Antibody Fv design against the biotin-binding subunit of Fervidicoccus fontis carboxyl transferase

The binder covers a patch of strands and loops on the biotin-binding subunit of carboxyl transferase from Fervidicoccus fontis. The patch includes a methionine-lysine-methionine stretch and the isoleucines that follow it, with other nonpolar and charged side chains nearby. The structures and binding outcomes here are all computed predictions, and none is measured.

Target sequence: MVVVTSKVPGKIVDILVKDGDEVKKNQVLLKIESMKMIIETRSPKDGKVEKIFVSKGDFVQKDKPLLEIS

Starting Fv: VH: EVKLEESGGGLVQPGGSMKLSCAASGFSFSEVVMDWVRQSPEKGLEWVAEIDKKEENYATNYAESVKGRFTISRDDSRSVVYLQMNNLKPEDTGIYYCTGNPPMYWGQGTTLTVSS VL: DIVLTQSPASLAVSLGQRATISCRASESLDEGGFIFLNWFQQKAGQPPKFLIYAGDVLHSGVPARFSGSGSGTDFSLIIHPVEEDDTAVYFCQQWVKIPYTFGGGTKLEIK

Structure prediction before any mutation:
């Protein structure tokens, strides 16, 4: 079980996975717009999306939990 | 997988014009800001121009040295960014890179030589 | 315009040792909780390659031996341990305000 957190403050602009999805290491899970830069949040491992804590349009601070991978 | 491919460079006389193109793939082009950056031995890396997304009304910004002579534009349906360069000067000589997502993505560059 | 001053202009480092490259900005690069400083690597005959954003965040696919530090006006790129593949010129870049500007570069050689 790995909790994926934001590395930058920003706005969630896209979520590319759903609860229960199978994911591969380095697969893009969601995108954060930090200032003008679009930051891709990638899976740290192969696994399954257990829970997504955020929604498109949410503002997140650095280190905010985004989702869990098992 | 991100790919930016510049074209349109070459040799041109002072006062001439040239239009550069940059074809993009492997990312969501319409969601990112696009820029042109040039490089020369004498001046190093220089930011040239920027064009924002549709949501920002395609707002543009230019380096002072090119303002009024260069025009950046984009075509989101074709995933292409352009740089129209008019009244070219020897100091515009360099390698022109298309960049995106300030500036996480870089192309291979296209060379412009302005010389009589 | 924000001037970025890199030092040293060049350095030679033994394989496996630490390389430290400095970038000093004429104005603070911190704004709104974000550090608008990037680092790039450029090998001969190639375009710049994106390494680090936000002062200290590694771009995807960049080896963990690269790291960034600093805030405000003083920043460092650290490579430890240095490998032969690290021979390149390294640039810092600010994008806090227009015109965006780059450092003059630091050439790293492995001796």
């Amino acid at each position: 079980m790995v909790v994926v957190t934001s590395k930058v403050p920003g706005k969630i602009v896209d979520i590319l996975v759903k609860d229960g999805d199978e994911v591969k290491k380095n697969q893009v899970l969601l995108k954060i717009e930090s200032m003008k830069m679009i930051i891709e949040t990638r899976s740290p491992k192969d696994g399954k999306v257990e829970k997504i804590f955020v929604s498109k349009g949410d503002f997140v601070q650095k280190d905010k939990p985004l989702l869990e991978i098992s | 997988e991100v790919k930016l491919e510049e074209s349109g460079g070459g040799l041109v006389q002072p006062g001439g014009s040239m239009k550069l193109s940059c074809a993009a793939s492997g990312f969501s082009f319409s969601e990112v800001v696009m820029d042109w950056v040039r490089q020369s031995p004498e001046k190093g890396l220089e930011w040239v121009a920027e064009i924002d997304k549709k949501e920002e009304n395609y707002a543009t910004n230019y380096a002072e040295s090119v303002k009024g002579r260069f025009t950046i534009s984009r075509d989101d349906s074709r995933s292409v960014v352009y740089l129209q360069m008019n009244n070219l000067k020897p100091e515009d000589t360099g390698i022109y890179y298309c960049t995106g997502n300030p500036p996480m993505y870089w192309g291979q560059g296209t060379t412009l030589t302005v010389s009589s | 315009d924000i001037v970025l001053t890199q030092s040293p202009a060049s350095l030679a480092v033994s394989l496996g040792q630490r390389a430290t490259i400095s970038c000093r900005a004429s104005e603070s690069l911190d704004e709104g909780g974000f550090i608008f400083l990037n680092w790039f690597q450029q090998k001969a005959g190639q375009p710049p390659k994106f390494l680090i954003y936000a002062g200290d965040v590694l771009h995807s696919g960049v080896p963990a031996r690269f790291s960034g530090s600093g805030s405000g006006t003083d920043f460092s790129l650290i490579i430890h341990p240095v490998e032969e593949d690290d021979t390149a010129v390294y640039f810092c870049q600010q994008w806090v305000k227009i015109p965006y500007t780059f450092g003059g570069g630091t050439k790293l050689e492995i001796k």

Numbering runs sequentially along each chain, without an antibody scheme. Binder residues are marked VH or VL, and each round starts from the working design, the best so far.

1. VH D52M and Y105L, together with VL Y53F, rank far worse than the start. Beforehand, the framework residue VL Y53 rests against target M37 and I39, VH D52 grazes target K36, and VH Y105 has no stable contact. The variant cannot be placed reliably, so it is unclear whether the missing hydroxyl, the lost charge or the change in CDR-H3 is responsible.

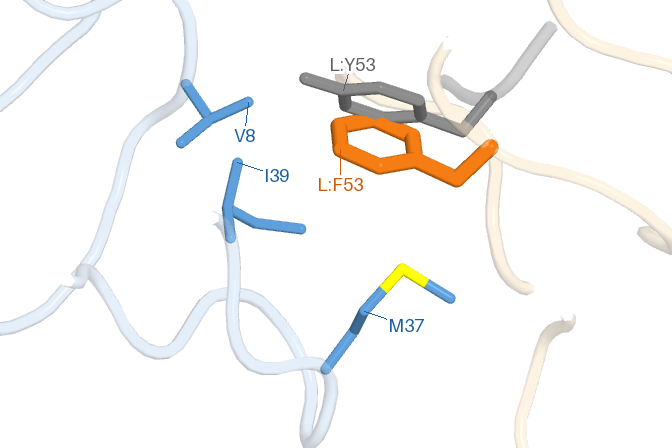
VL Y53F beside target V8, M37 and I39, with the old side chain gray, the new one orange and target residues blue. Dashes in these pictures mark polar contacts in a single prediction; the discussion ignores those that don't recur across predictions.

2. With VH N101T, P102A and Y105G plus VL Y53F, predicted affinity decreases sharply. In the working design's CDR-H3, VH N101 lies against target M37 and I38 and hydrogen-bonds to the I38 backbone, while VH P102 meets target K36. No dependable pose emerges. Disturbing this loop could be costly, but VL Y53F is again a possible cause.

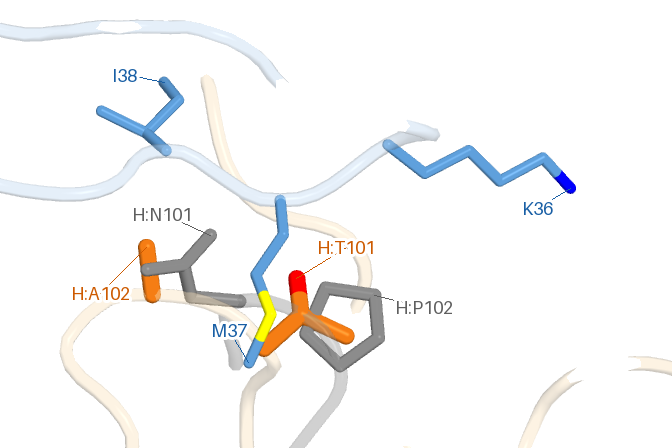
VH N101T and P102A with target K36, M37 and I38.

3. The combination of VH M104Y and Y105F with VL Y53Q and S60G is far inferior by the score. VH M104 and VL Y53 both originally cover target M37, and VL S60 only brushes target R42. Reshaping the nonpolar surroundings of that methionine may explain the loss, though the new pose is too uncertain to tell.

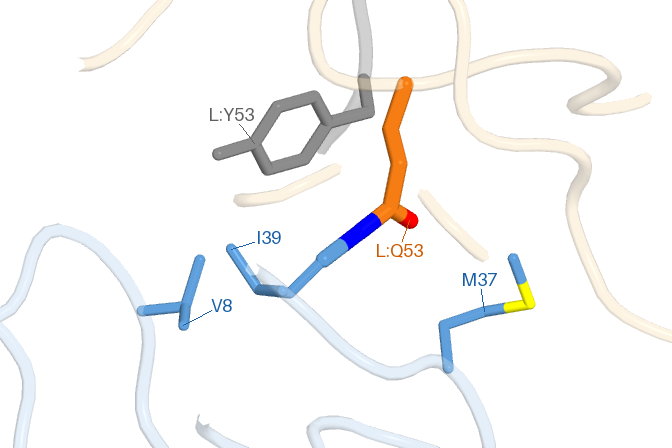
VL Y53Q with target V8, M37 and I39.

4. VH S28G with VL G32S, F36N and N38G ranks about the same and is not carried forward. In CDR-L1, asparagine at VL 36 still meets target M35, and the other mutated positions touch the target faintly at most. VL W95 loses target M35 while VH P103 gains target M37, possibly an even trade.

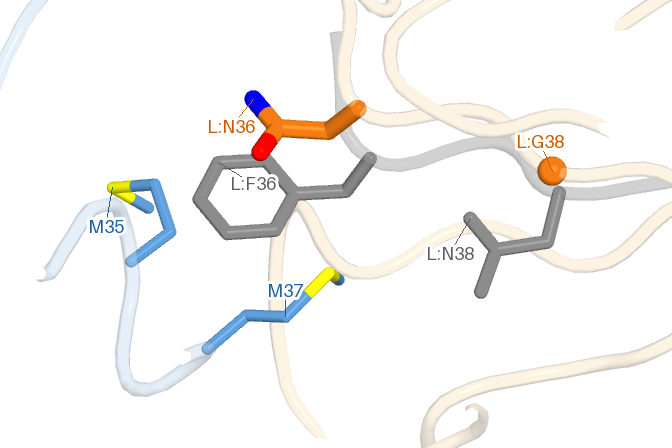
VL F36N and N38G near target M35 and M37.

5. Predicted affinity decreases steeply with VL G32L, Y53N, S60R and Y100H. Of the replaced residues, only VL Y53 has substantial contact, against target M37 and I39, and a short, polar asparagine seems a poor substitute there. Without a reliable model of the complex, that remains an inference.

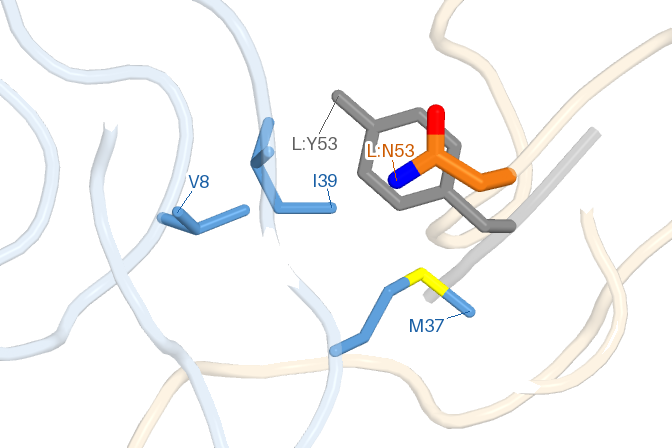
VL Y53N alongside target V8, M37 and I39.

6. VL F36L alone leaves predicted affinity essentially unchanged, and phenylalanine stays. Leucine keeps the nonpolar contact with target M35. Elsewhere, VH P103 reaches target M37 and VL Y100 hydrogen-bonds to target K36, while VH V33 loses that lysine and VL W95 loses target M35 and M37. These shifts appear to cancel.

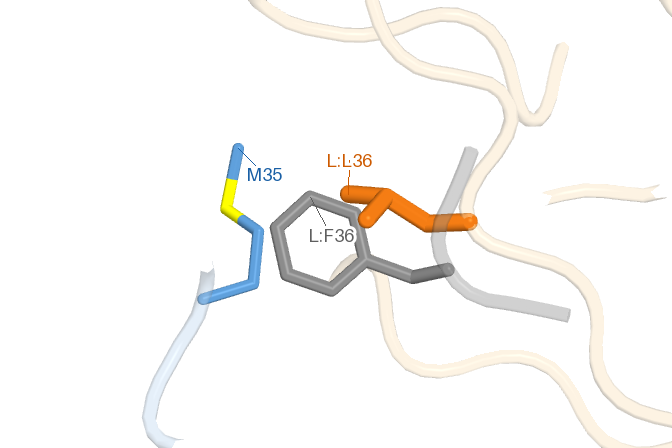
VL F36L next to target M35.

7. VL F36Y ranks level with the working design, which is still the starting Fv. Tyrosine sits against target M35 as phenylalanine does, and its hydroxyl finds no new partner. With asparagine and leucine also tolerated, this contact does not seem to need a particular side chain.

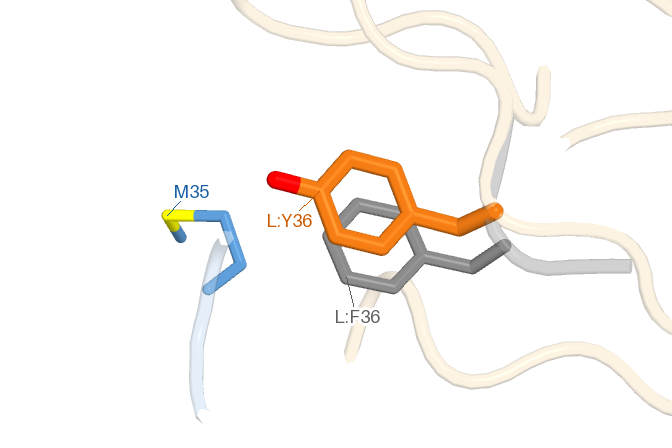
VL F36Y next to target M35.

8. VL G33E ranks better and enters the working design. Glycine at this CDR-L1 position scarcely reaches target P9, whereas glutamate lies against the proline and hydrogen-bonds to target Q61. Its methylenes suit the nonpolar ring and its carboxylate can accept a bond from the amide, which plausibly explains the gain. VL A54 also picks up target M35, while VH V33 loosens from target K36.

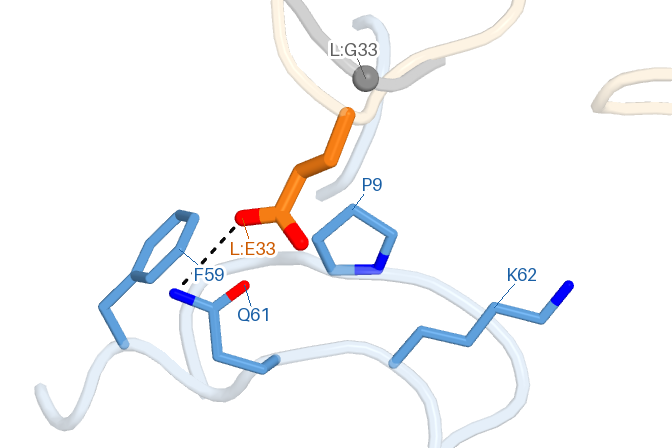
VL G33E among target P9, F59, Q61 and K62.

9. VH D52A with VL E33R and Y53L ranks far worse. Arginine reverses the charge of the residue that engages target P9 and Q61, and leucine removes the ring that now spans target V8, M37 and I39. Alanine also takes away an acid near target K36. Any of these could hurt, and no trustworthy pose is available to separate them.

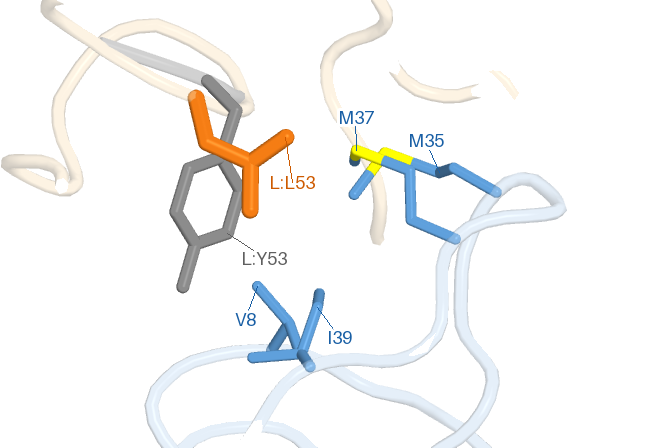
VL Y53L, laid onto the earlier design's pose, with target V8, M35, M37 and I39.

10. VL I35Y, F36I and Y53S give a design that is far inferior by the score. Serine at VL 53 loses the tyrosine's contacts with target V8, M37 and I39, whereas isoleucine at VL 36 retains target M35 and tyrosine at VL 35 finds no lasting partner. The binder shifts: VL L58 gains target I39, but VH N101, VL A54 and VL V57 lose target M37, M35 and K7, respectively. Loss of the VL 53 ring is the likeliest cause, although it is not isolated.

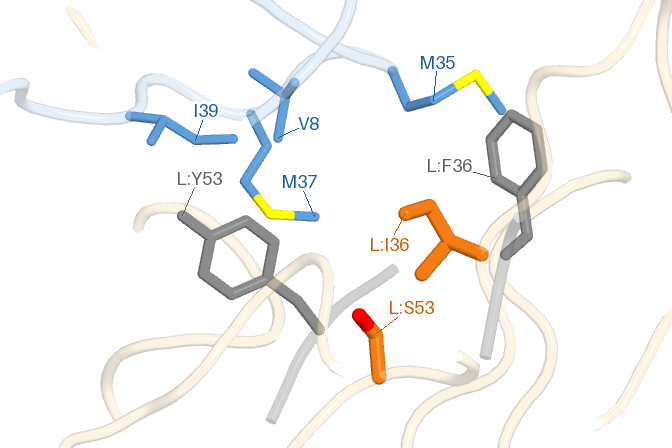
VL Y53S and F36I with target V8, M35, M37 and I39.

11. Predicted affinity decreases with VH E31L and V32L plus VL E33G. Returning to glycine gives up the hydrogen bond to target Q61 and most of the contact with target P9, and leucine at VH 31 cannot keep the salt bridge to target K31. These losses apparently outweigh closer packing of VH L32 on target I38 and new contacts to target K36 from VH V33, D52 and P102.

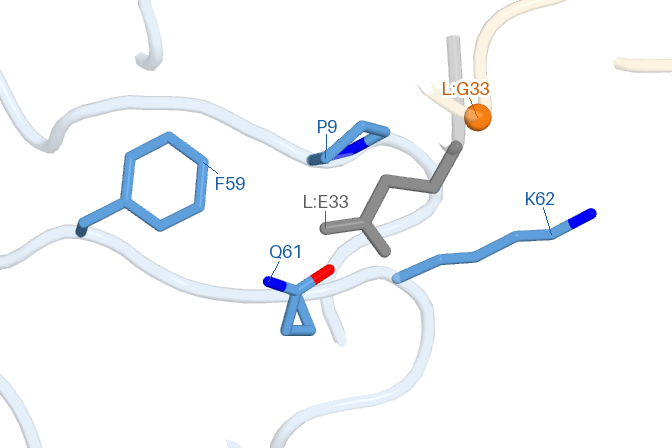
VL E33G among target P9, F59, Q61 and K62.

12. VH P102T with VL D30T and W95H is superior by the score, and all three are kept. In CDR-H3, a proline that now only skims target M37 becomes a threonine that fits against target K36 and M37 and hydrogen-bonds to the K36 backbone. Proline cannot donate such a bond, so this is a plausible source of the gain. The smaller histidine in CDR-L3 keeps target K36 but loses the flanking methionines, VL 30 makes no stable contact, and VH V32 settles onto target I38.

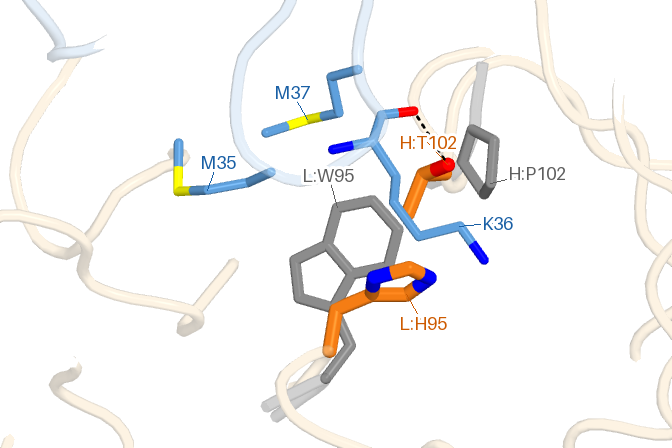
VL W95H and VH P102T around target M35, K36 and M37.

13. VL V57Q makes no appreciable difference to the ranking and is not retained. Both side chains at this CDR-L2 position lie against target K7, and the added amide forms no new hydrogen bond to the target.

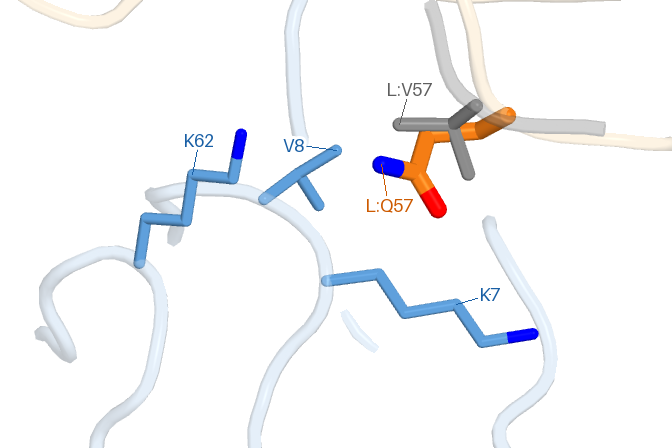
VL V57Q near target K7, V8 and K62.

14. With VL F36Y, G55A, V96R and I98V, predicted affinity increases, and the set joins the working design. VL Y36 keeps the contact with target M35, while the other positions have no steady contact before or after. The contacts do not explain the gain, and VL F36Y alone is neutral in round 7.

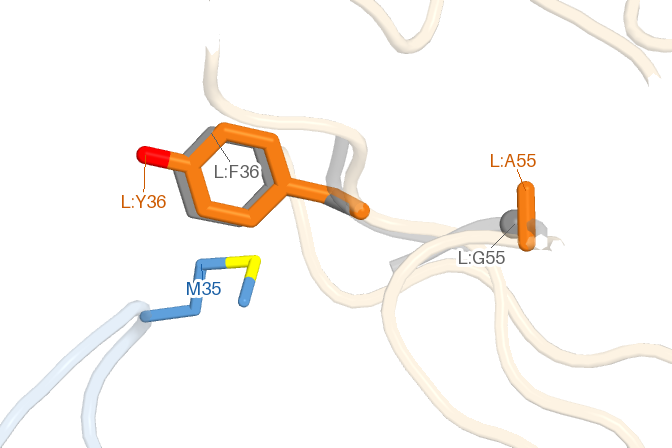
VL F36Y and G55A with target M35.

15. VH V33P and P103L with VL E31D and H59Y rank better and are carried forward. In CDR-H1, proline fits against target K36, which valine only grazes, and the other mutated residues have no lasting target contact. The salt bridge from VH E31 to target K31 is lost, as are VL A54's contact with target M35 and VL Y100's hydrogen bond to target K36. A rigid ring along the lysine's aliphatic stem may help, but its share cannot be separated from the rest.

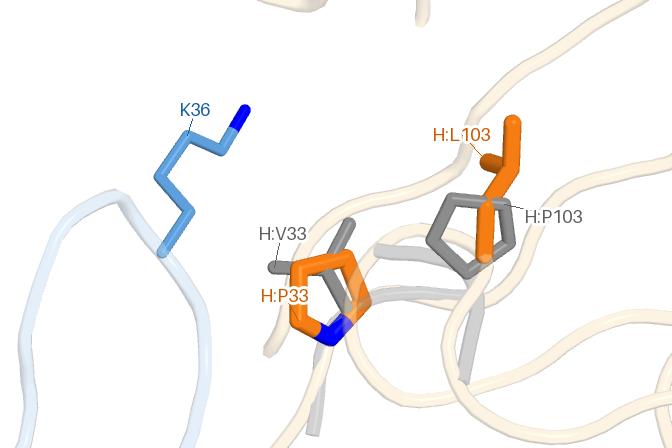
VH V33P and P103L with target K36.

16. VH K53G is about equal by the score, so lysine remains. Glycine removes the CDR-H2 salt bridge to target E33, and VH E56 now sits near that like charge. The lack of a clear penalty suggests that the bridge contributes little, as is common for charge pairs exposed to water.

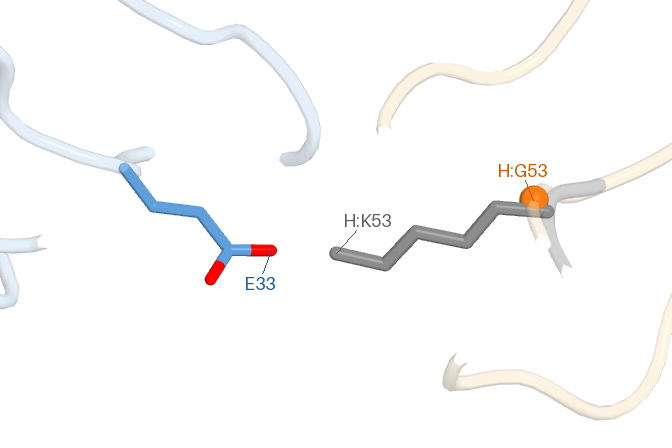
VH K53G beside target E33.

17. Predicted affinity holds steady with VL F34L, which is not adopted. Phenylalanine in CDR-L1 contacts target P9, M35 and F59. Leucine keeps the first two, suggesting that the reach to target F59 is dispensable.

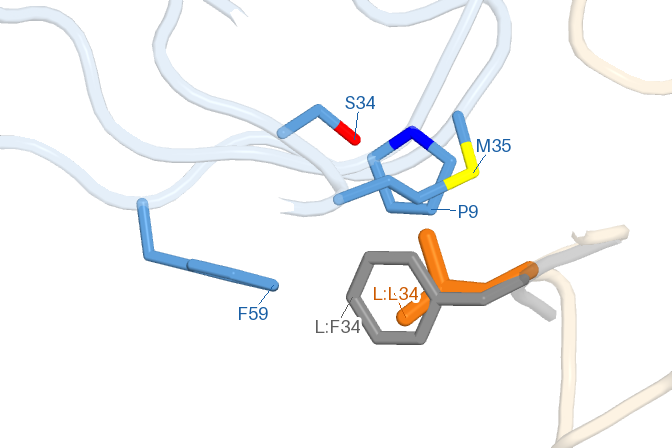
VL F34L with target P9, S34, M35 and F59.

The best design overall is the one from round 15, which ranks far better than the start and has a confidently predicted interface. It carries VH V33P, P102T and P103L, and VL D30T, E31D, G33E, F36Y, G55A, H59Y, W95H, V96R and I98V.

Final Fv: VH: EVKLEESGGGLVQPGGSMKLSCAASGFSFSEVPMDWVRQSPEKGLEWVAEIDKKEENYATNYAESVKGRFTISRDDSRSVVYLQMNNLKPEDTGIYYCTGNTLMYWGQGTTLTVSS VL: DIVLTQSPASLAVSLGQRATISCRASESLTDGEFIYLNWFQQKAGQPPKFLIYAADVLYSGVPARFSGSGSGTDFSLIIHPVEEDDTAVYFCQQHRKVPYTFGGGTKLEIK

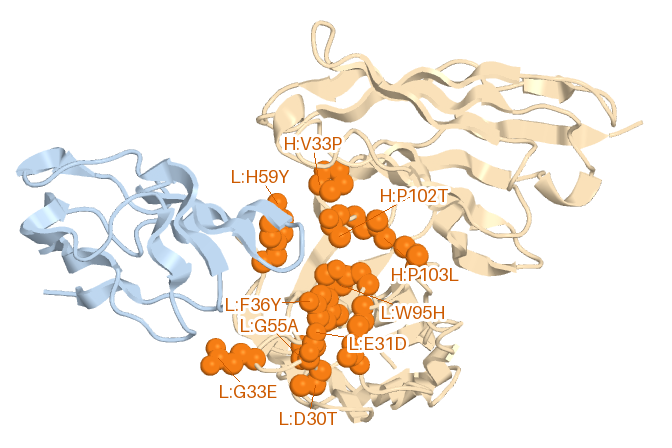
The whole final complex, with the target pale blue, the binder pale orange and side chains that differ from the start as orange spheres.

The predictions favor a binder that surrounds target M35, K36 and M37. In the final model, the acids VH E50 and D52 pair with the lysine's charge while VH P33 lies against it. Small polar side chains, VH N101 and T102, hydrogen-bond to the target backbone at I38 and K36, and join VH M104 and VL Y53 around target M37. Target M35 is covered by VL F34, Y36 and H95, and leucine is tolerated at either of the first two positions.

Toward the edge, the predictions favor glutamate over glycine at VL 33, against target P9, although its hydrogen bond to target Q61 is absent from the final model. VL D56 pairs with target K62 but is untested, while the salt bridges to target K31 and E33 appear expendable.

The main thing to avoid is replacing VL Y53, which spans target V8, M37 and I39. Every variant lacking it ranks far worse, even with phenylalanine in its place. Each also carries other mutations, so the case for tyrosine rests on a consistent pattern rather than an isolated test.